# Editing a minibinder against a PadR family regulator

The target is a DNA-binding transcriptional regulator of the PadR family from Deinococcus, and the sequence used here may be just one domain of it.

Target sequence: MNTPAMDPQQLKGHLDLLLLATLEDSPRYGGQIIADVQAATDGFFNLREGTLYPALHRLEKAGWISGEFQQLPRGGSPVKVYTLTPTGRTELREQREKYERFASAVRGVIGGSV

The site spans a helical surface (E49, G50, T51, Y53, P54, H57 and E60), strand residues (F69, V79, K80 and Y82) and loop residues (R48, S77 and P78). The binder is a helical miniprotein of 64 residues.

Starting design: DVKDIIELFYEYFYHTGNREPAAEFWQLLQNAGETSPEELLERAKEVYRKYKKLLDDDDFDFFR

This is the structural model for those sequences.
């Protein structure tokens, strides 16, 4: 294995953007977020619950997402379903734009200089 | 504060399939309105100590 589990520092640097983006079009609970990120990245990002839930807590305290406990149709214990807030939509747009600018700048050097 | 931390532990244990700790943290949430903040904190610490070996990340070090 030449690439162990993803470096937490690298994931942490992009985690907010990934989480906000997964909530852009519909509310989700934590299991759905993990599955969506894994599917969208072909398994490159494999979020663990121990990384996910502290991050969701921080985003909620920032006011960017809102969580509400709901009963699932199957019954059982309630789950917290997260929704992107209006402030969170603004933050998502800003973080997405910053990332796109950064990625374009890197490509300008790597692709043009190599 | 304490209630937010209890919610976080409930979510973690629920979604990792640890039904017993999830149920205990959920019970604390249901009783929170009738429990002083100090008593709620102490009860949360008791549940945390009972199940902390099931936590797989240092990000959960809220009760150190």
């Amino acid at each position: 294995m030449n690439t162990p589990a993803m470096d937490p520092q690298q994931l942490k640097g992009h985690l907010d953007l990934l989480l906000l983006a997964t909530l852009e079009d519909s509310p989700r609970y934590g299991g759905q977020i993990i599955a969506d990120v894994q599917a969208a990245t072909d398994g490159f990002f494999n979020l663990r619950e121990g990384t996910l839930y502290p991050a969701l807590h921080r985003l909620e305290k920032a006011g960017w997402i809102s969580g509400e406990f709901q009963q699932l149709p199957r019954g059982g214990s309630p789950v917290k379903v997260y929704t992107l807030t209006p402030t969170g939509r603004t933050e998502l747009r800003e973080q997405r734009e910053k990332y796109e600018r950064f990625a374009s700048a890197v490509r300008g050097v790597i692709g043009g200089s190599v | 504060d304490v209630k937010d931390i209890i919610e976080l532990f409930y979510e973690y244990f629920y979604h990792t399939g640890n039904r017993e700790p999830a149920a205990e943290f959920w019970q604390l949430l249901q009783n929170a309105g009738e429990t002083s903040p100090e008593e709620l904190l102490e009860r949360a610490k008791e549940v945390y100590r009972k199940y902390k070996k099931l936590l797989d990340d240092d990000d959960f070090d809220f009760f150190r």

All structures and binding effects here are computed, so however believable they seem, none is a measurement. Each candidate is made from the current lead, the best design so far, and compared with it. Every edit is to the binder.

## Candidate 1

Q: What happens with E7R in the first helix and D57E in the C-terminal loop?

A: Predicted affinity decreases sharply. In the starting design, binder E7 lies against target F69 and forms a salt bridge with target K80, while binder D57 only grazes target G50 and T51. The edited binder cannot be placed reliably, so its contacts are unknown. Arginine would bring a positive charge next to K80, a plausible cause, although D57E is not tested separately. The starting design remains the current lead.

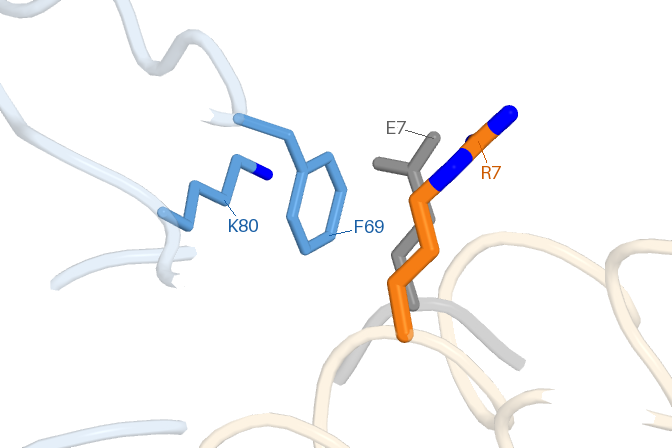
E7R is shown near target F69 and K80, with the old side chain in gray, the new one in orange and target residues in blue. Here and below, any dashes link polar atoms that lie close in one sampled model; a bond that most other predictions lack is treated as absent in the text.

## Candidate 2

Q: How does the binder respond to L8M and H15S, both in the first helix?

A: Predicted affinity increases. Binder L8 rests on target Y53 and H57, whereas methionine in this model keeps only Y53. Binder H15 reaches target Y29, Y53 and V79, and serine likewise keeps only Y53. The gain therefore does not come from touching more of the target. A flexible methionine and a small serine may fit more comfortably around the tyrosine ring, but their contributions cannot be separated. Both edits are carried forward.

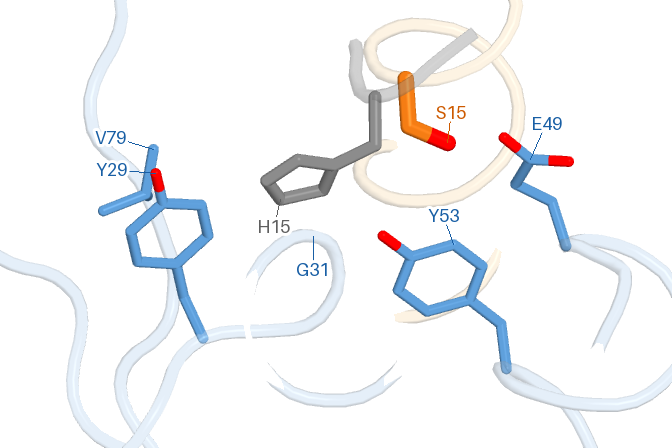
H15S is shown with target Y29, E49, Y53 and V79.

## Candidate 3

Q: What does D4S, near the start of the first helix, do on its own?

A: It gives higher predicted affinity. The binder's aspartate sits against target H57, and the serine only brushes it. That looser contact does not explain the gain by itself. One possibility is that a small neutral group is easier to accommodate here than a carboxylate, which is costly to shield from water. D4S joins the current lead.

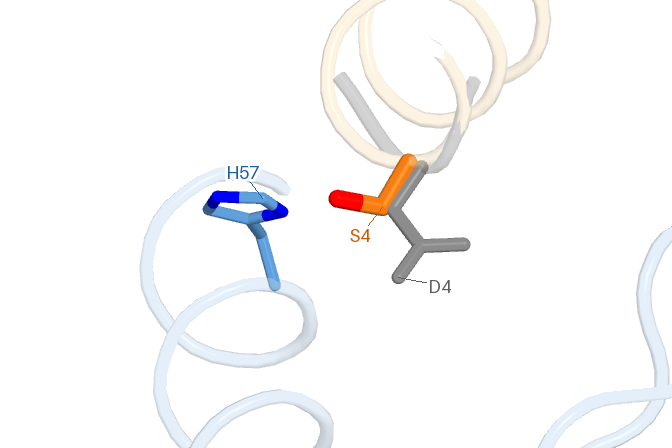
D4S is shown beside target H57.

## Candidate 4

Q: Does R64Q, at the binder's C-terminus, make a difference?

A: Predicted affinity is essentially unchanged. Neither arginine nor glutamine keeps a lasting contact with the target, so the charge at this position appears to matter little. The edit is not kept.

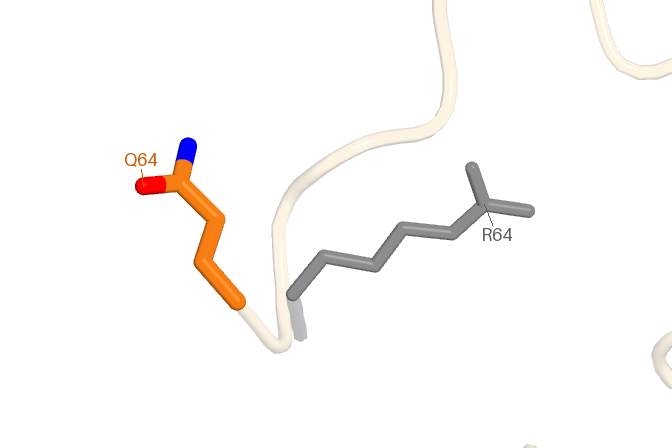
R64Q is shown with no target residue near enough to draw.

## Candidate 5

Q: What follows from S4G, I5S and M8Q in the first helix, with F60Y in the C-terminal loop?

A: Predicted affinity is much lower. Binder G4 skims target H57 as serine does, but I5S removes a light touch on that histidine. Binder M8 now lies against target Y53 and H57, and glutamine keeps those contacts with a more polar side chain. Binder F60 covers target G50 and P54, while tyrosine holds only G50.

Elsewhere, binder Y12 leaves target Y53 and binder F62 leaves target H57. New contacts, binder Y10 against target P78 and a hydrogen bond from binder S15 to target E49, do not compensate. Poorer nonpolar packing is a likely cause, and glycine may also loosen the helix, but no single edit can be blamed. The current lead stands.

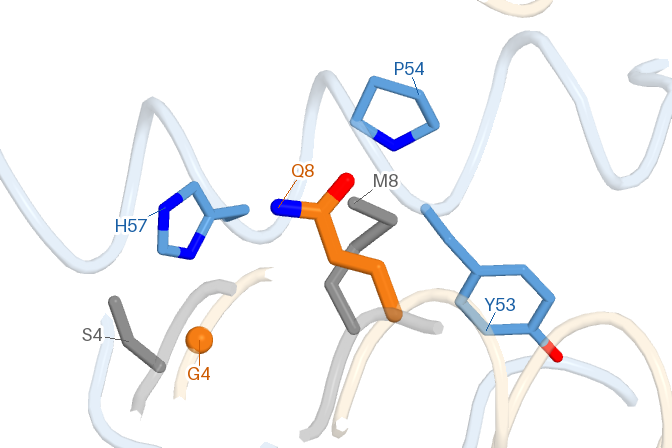
M8Q and S4G are shown with target Y53, P54 and H57.

## Candidate 6

Q: What is the effect of pairing E11R with Y14F in the first helix?

A: There is a large decrease in predicted affinity. In the current lead, binder E11 nestles among target Y53, K80 and Y82 and hydrogen bonds to Y82. Binder Y14 leans on target S77 and hydrogen bonds to its backbone. The candidate has no dependable bound arrangement to inspect. Arginine would add bulk and positive charge near K80, and phenylalanine lacks tyrosine's hydrogen-bonding hydroxyl, so either could contribute. Neither is kept.

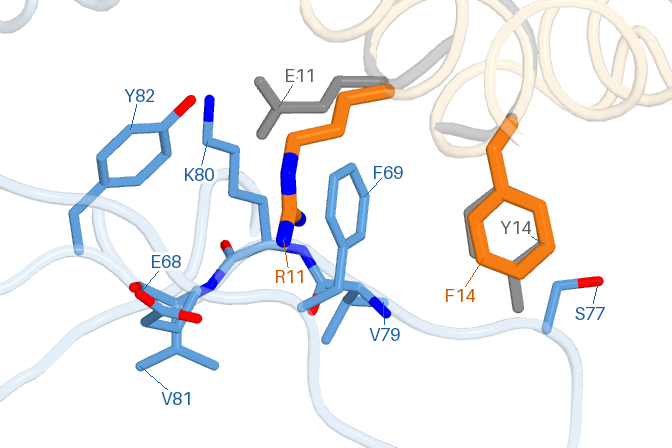
E11R and Y14F are laid onto the earlier design's pose, with target F69, S77, V79, K80 and Y82.

## Candidate 7

Q: How do E7L, Y10L and E11Y in the first helix fare together with F60M in the loop?

A: Predicted affinity again decreases steeply. Before editing, binder E7 pairs with target K80 and E11 bonds to target Y82. Binder Y10 meets target F69 and hydrogen bonds to the backbone of target P78, and binder F60 lies over target G50 and P54. The candidate's position on the target is too uncertain to describe. Leucine cannot supply the salt bridge or the side-chain hydrogen bond, and tyrosine may be too large for position 11, though the causes are entangled. All these edits are discarded.

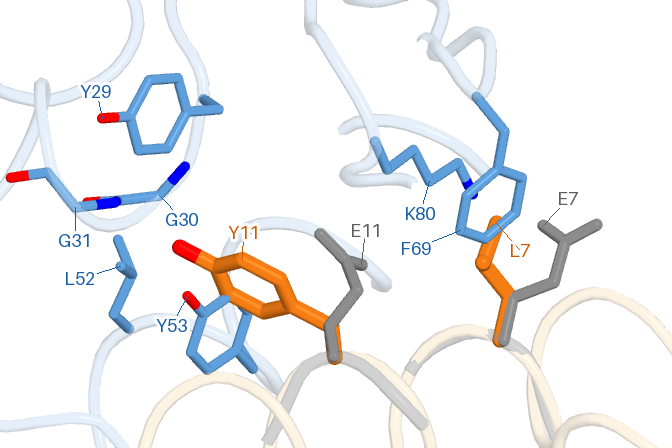
E7L and E11Y are overlaid on the earlier design's pose, with target Y29, Y53, F69 and K80.

## Candidate 8

Q: What comes of D1N at the N-terminus, I5F and S15Q in the first helix, and D57N in the C-terminal loop?

A: Predicted affinity is lower. D1N loses a faint contact with target K61, while I5F turns a light touch on target H57 into a fuller one. Binder Q15 stays against target Y53, as serine does. D57N trades a salt bridge with target R48 for contact with target G50 and a hydrogen bond to its backbone. Binder F62 also comes away from target P54. The lost charge pair or the larger residue at 15 may outweigh the additions. The current lead stays as it is.

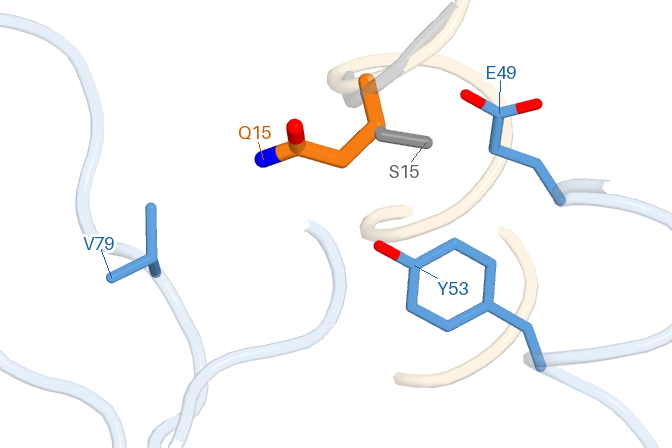
S15Q is shown with target E49, Y53 and V79.

## Candidate 9

Q: What about F13Y in the first helix and G33A in a loop?

A: Predicted affinity stays about level. Neither position engages the target consistently, before or after editing, which fits the lack of effect. This candidate is set aside.

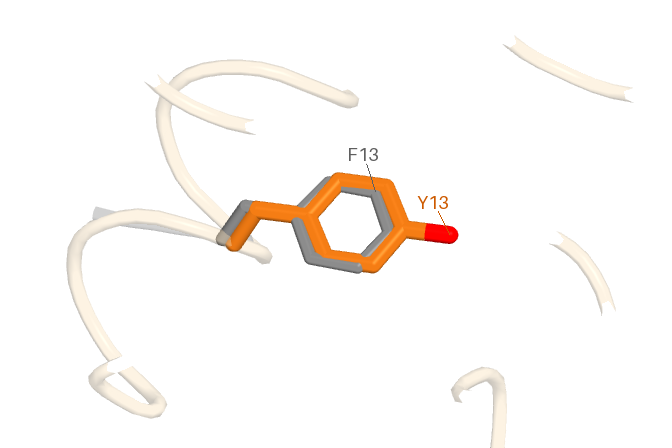
F13Y is shown without target residues, as none lies close enough.

## Candidate 10

Q: What happens when E11V and Y14V put valines into the first helix?

A: Predicted affinity decreases. Binder V11 touches target Y53, F69 and K80, but loses the glutamate's contact and hydrogen bond with target Y82. Binder V14 still meets target S77, without the bond to its backbone. Nonpolar contact seems a poor substitute for these hydrogen bonds, and valine's branched shape is also less suited to a helix. Neither edit is adopted.

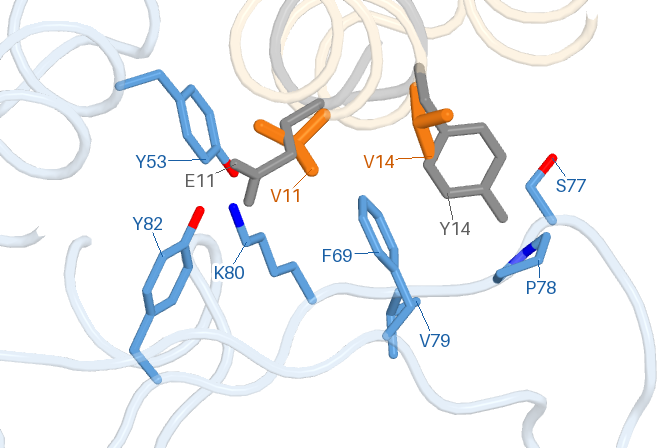
E11V and Y14V are shown with target Y53, F69, S77, K80 and Y82.

## Candidate 11

Q: How does Y14N in the first helix perform alongside the loop edit G33A?

A: The pair increases predicted affinity. Binder Y14 rests on target S77 and bonds to its backbone, whereas asparagine hydrogen bonds to S77 without the ring's packing. Binder residue 33 stays clear of the target. Since G33A is also in the neutral candidate 9, Y14N is the likelier contributor, though it is not tested alone. A compact amide may suit this target loop better than a bulky ring. Both edits enter the current lead.

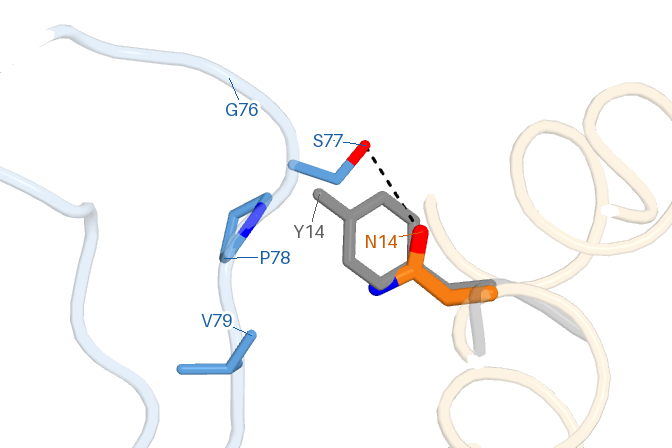
Y14N is shown with target G76, S77, P78 and V79.

## Candidate 12

Q: What does D58P do in the C-terminal loop?

A: Predicted affinity hardly moves. Neither side chain has a stable contact with the target. Nearby, binder D56 loses its salt bridge with target R48, perhaps because proline reshapes the loop. That bridge alone thus appears dispensable. The edit is not carried forward.

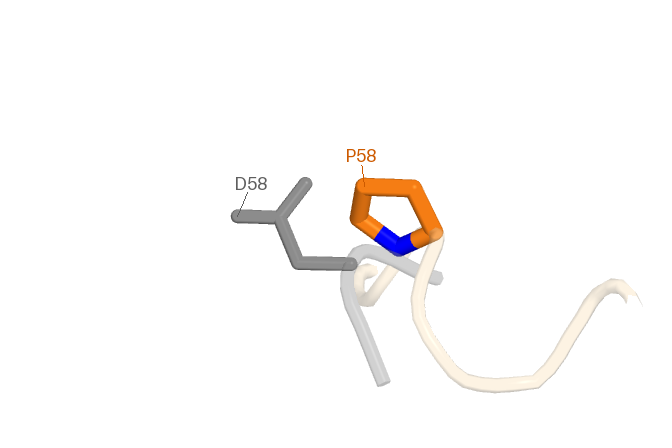
D58P is shown with no target residue within drawing range.

## Candidate 13

Q: What results from F9Y in the first helix, plus L41E, K45R and E46A in the third?

A: Predicted affinity is higher. None of these positions makes a sustained contact with the target in either design, so the contacts do not explain the result. An indirect effect on the binder's fold is possible, but cannot be assigned to any one edit. All four pass into the current lead.

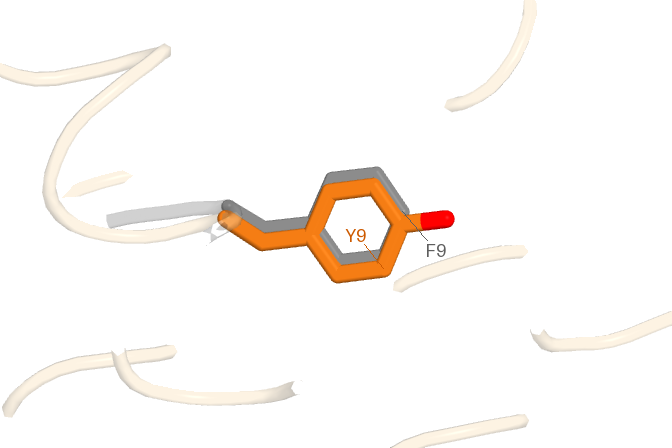
F9Y is shown, with the target too distant to draw.

## Candidate 14

Q: How do D56K and D58P act together in the C-terminal loop?

A: They lower predicted affinity. Binder D56 forms a salt bridge with target R48, while lysine finds no lasting partner, and residue 58 remains out of contact. Binder Y12 also loses target Y53, and binder F62 loses target H57. In candidate 12, D58P breaks the same bridge at no clear cost, which points to the lysine. Its positive charge near R48 may displace the loop and disturb packing elsewhere. The current lead is retained.

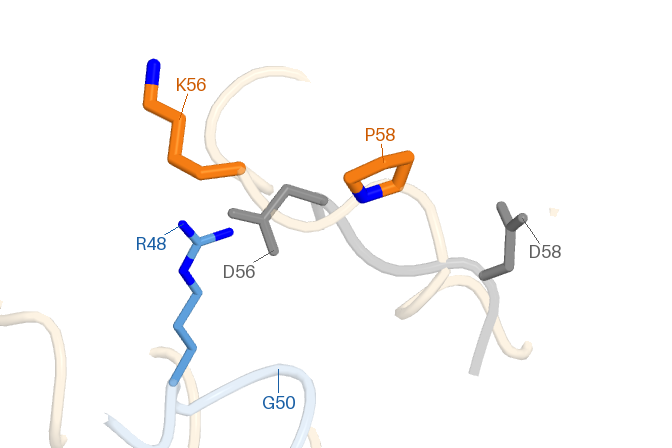
D56K and D58P are shown with target R48 and G50.

## Candidate 15

Q: What is the result of M8L, E11D and S15T in the first helix, with F60L in the loop?

A: Predicted affinity decreases. Binder M8 now spans target Y53, P54 and H57, and leucine misses P54. Binder D11 keeps target Y53 and bonds to the backbone of target K80, but no longer reaches target Y82. Threonine at 15 preserves serine's contact and hydrogen bond with Y53, and leucine at 60 still meets target G50 and P54. A new salt bridge from binder D59 to target K12 does not make up the difference. Shorter reach at 8 and 11 is a reasonable explanation, although neither edit is isolated. The candidate is dropped.

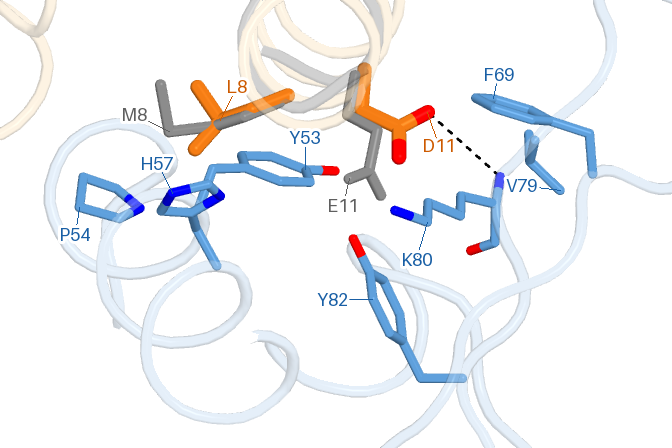
E11D and M8L are shown with target Y53, P54, H57, K80 and Y82.

## Candidate 16

Q: What do E7M and N14F do in the first helix?

A: Predicted affinity is far lower. Methionine keeps binder E7's contact with target F69 and removes a negative charge near target E60, but gives up the salt bridge with target K80. Binder N14, which in the current lead hydrogen bonds to the backbone of target P78, becomes a ring resting on target S77. Binder Y10 also loses its packing against P78. The loss of these polar anchors probably outweighs any relief of charge repulsion. Neither edit is kept.

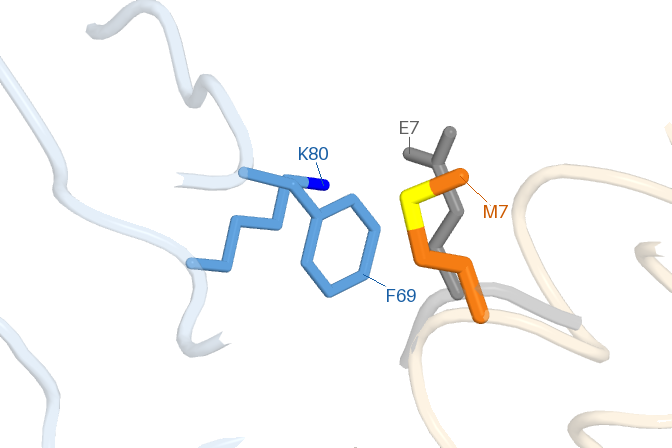
E7M is shown with target F69 and K80.

## The final design

Candidate 13 is the best overall, with a confidently modelled interface and much higher predicted affinity than the start. It carries D4S, L8M, F9Y, Y14N, H15S, G33A, L41E, K45R and E46A.

Final sequence: DVKSIIEMYYEYFNSTGNREPAAEFWQLLQNAAETSPEELEERARAVYRKYKKLLDDDDFDFFR

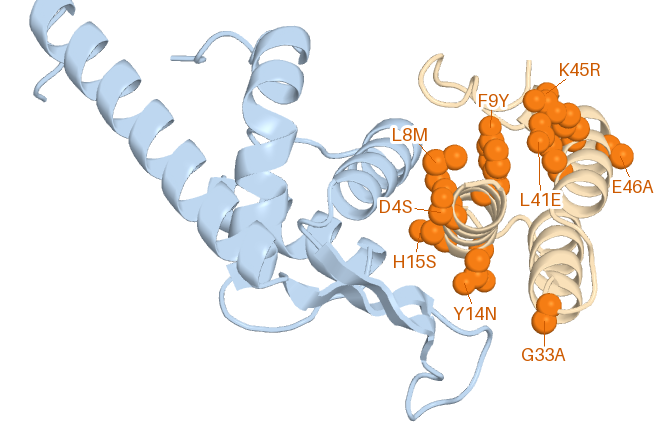
The final complex shows the target in pale blue and the binder in pale orange, with side chains that differ from the start as orange spheres.

## What this target wants from a binder

The predictions favor a first helix anchored by glutamates, with binder E7 pairing with target K80 and binder E11 reaching target Y82. Every candidate that replaces either has lower predicted affinity, although always with other edits present. At binder position 14, they favor a compact hydrogen-bonding side chain, asparagine, facing the target's S77 and P78 loop.

Around target Y53, P54 and H57, the favored combination is flexible methionine at binder position 8, with small serines at 4 and 15. Binder aromatics supply much of the remaining modelled interface: Y10 and W26 against target F69 and P78, Y12 against E49, G50 and Y53, F60 over G50 and P54, and F62 against H57. The predictions also favor keeping the C-terminal loop acidic near target R48.

They weigh against positive charge at binder positions 7, 11 and 56, nonpolar replacements at 7, 11 and 14, and shortening E11 to aspartate. Most of this evidence comes from combined edits, so it supports the overall pattern more firmly than any single substitution.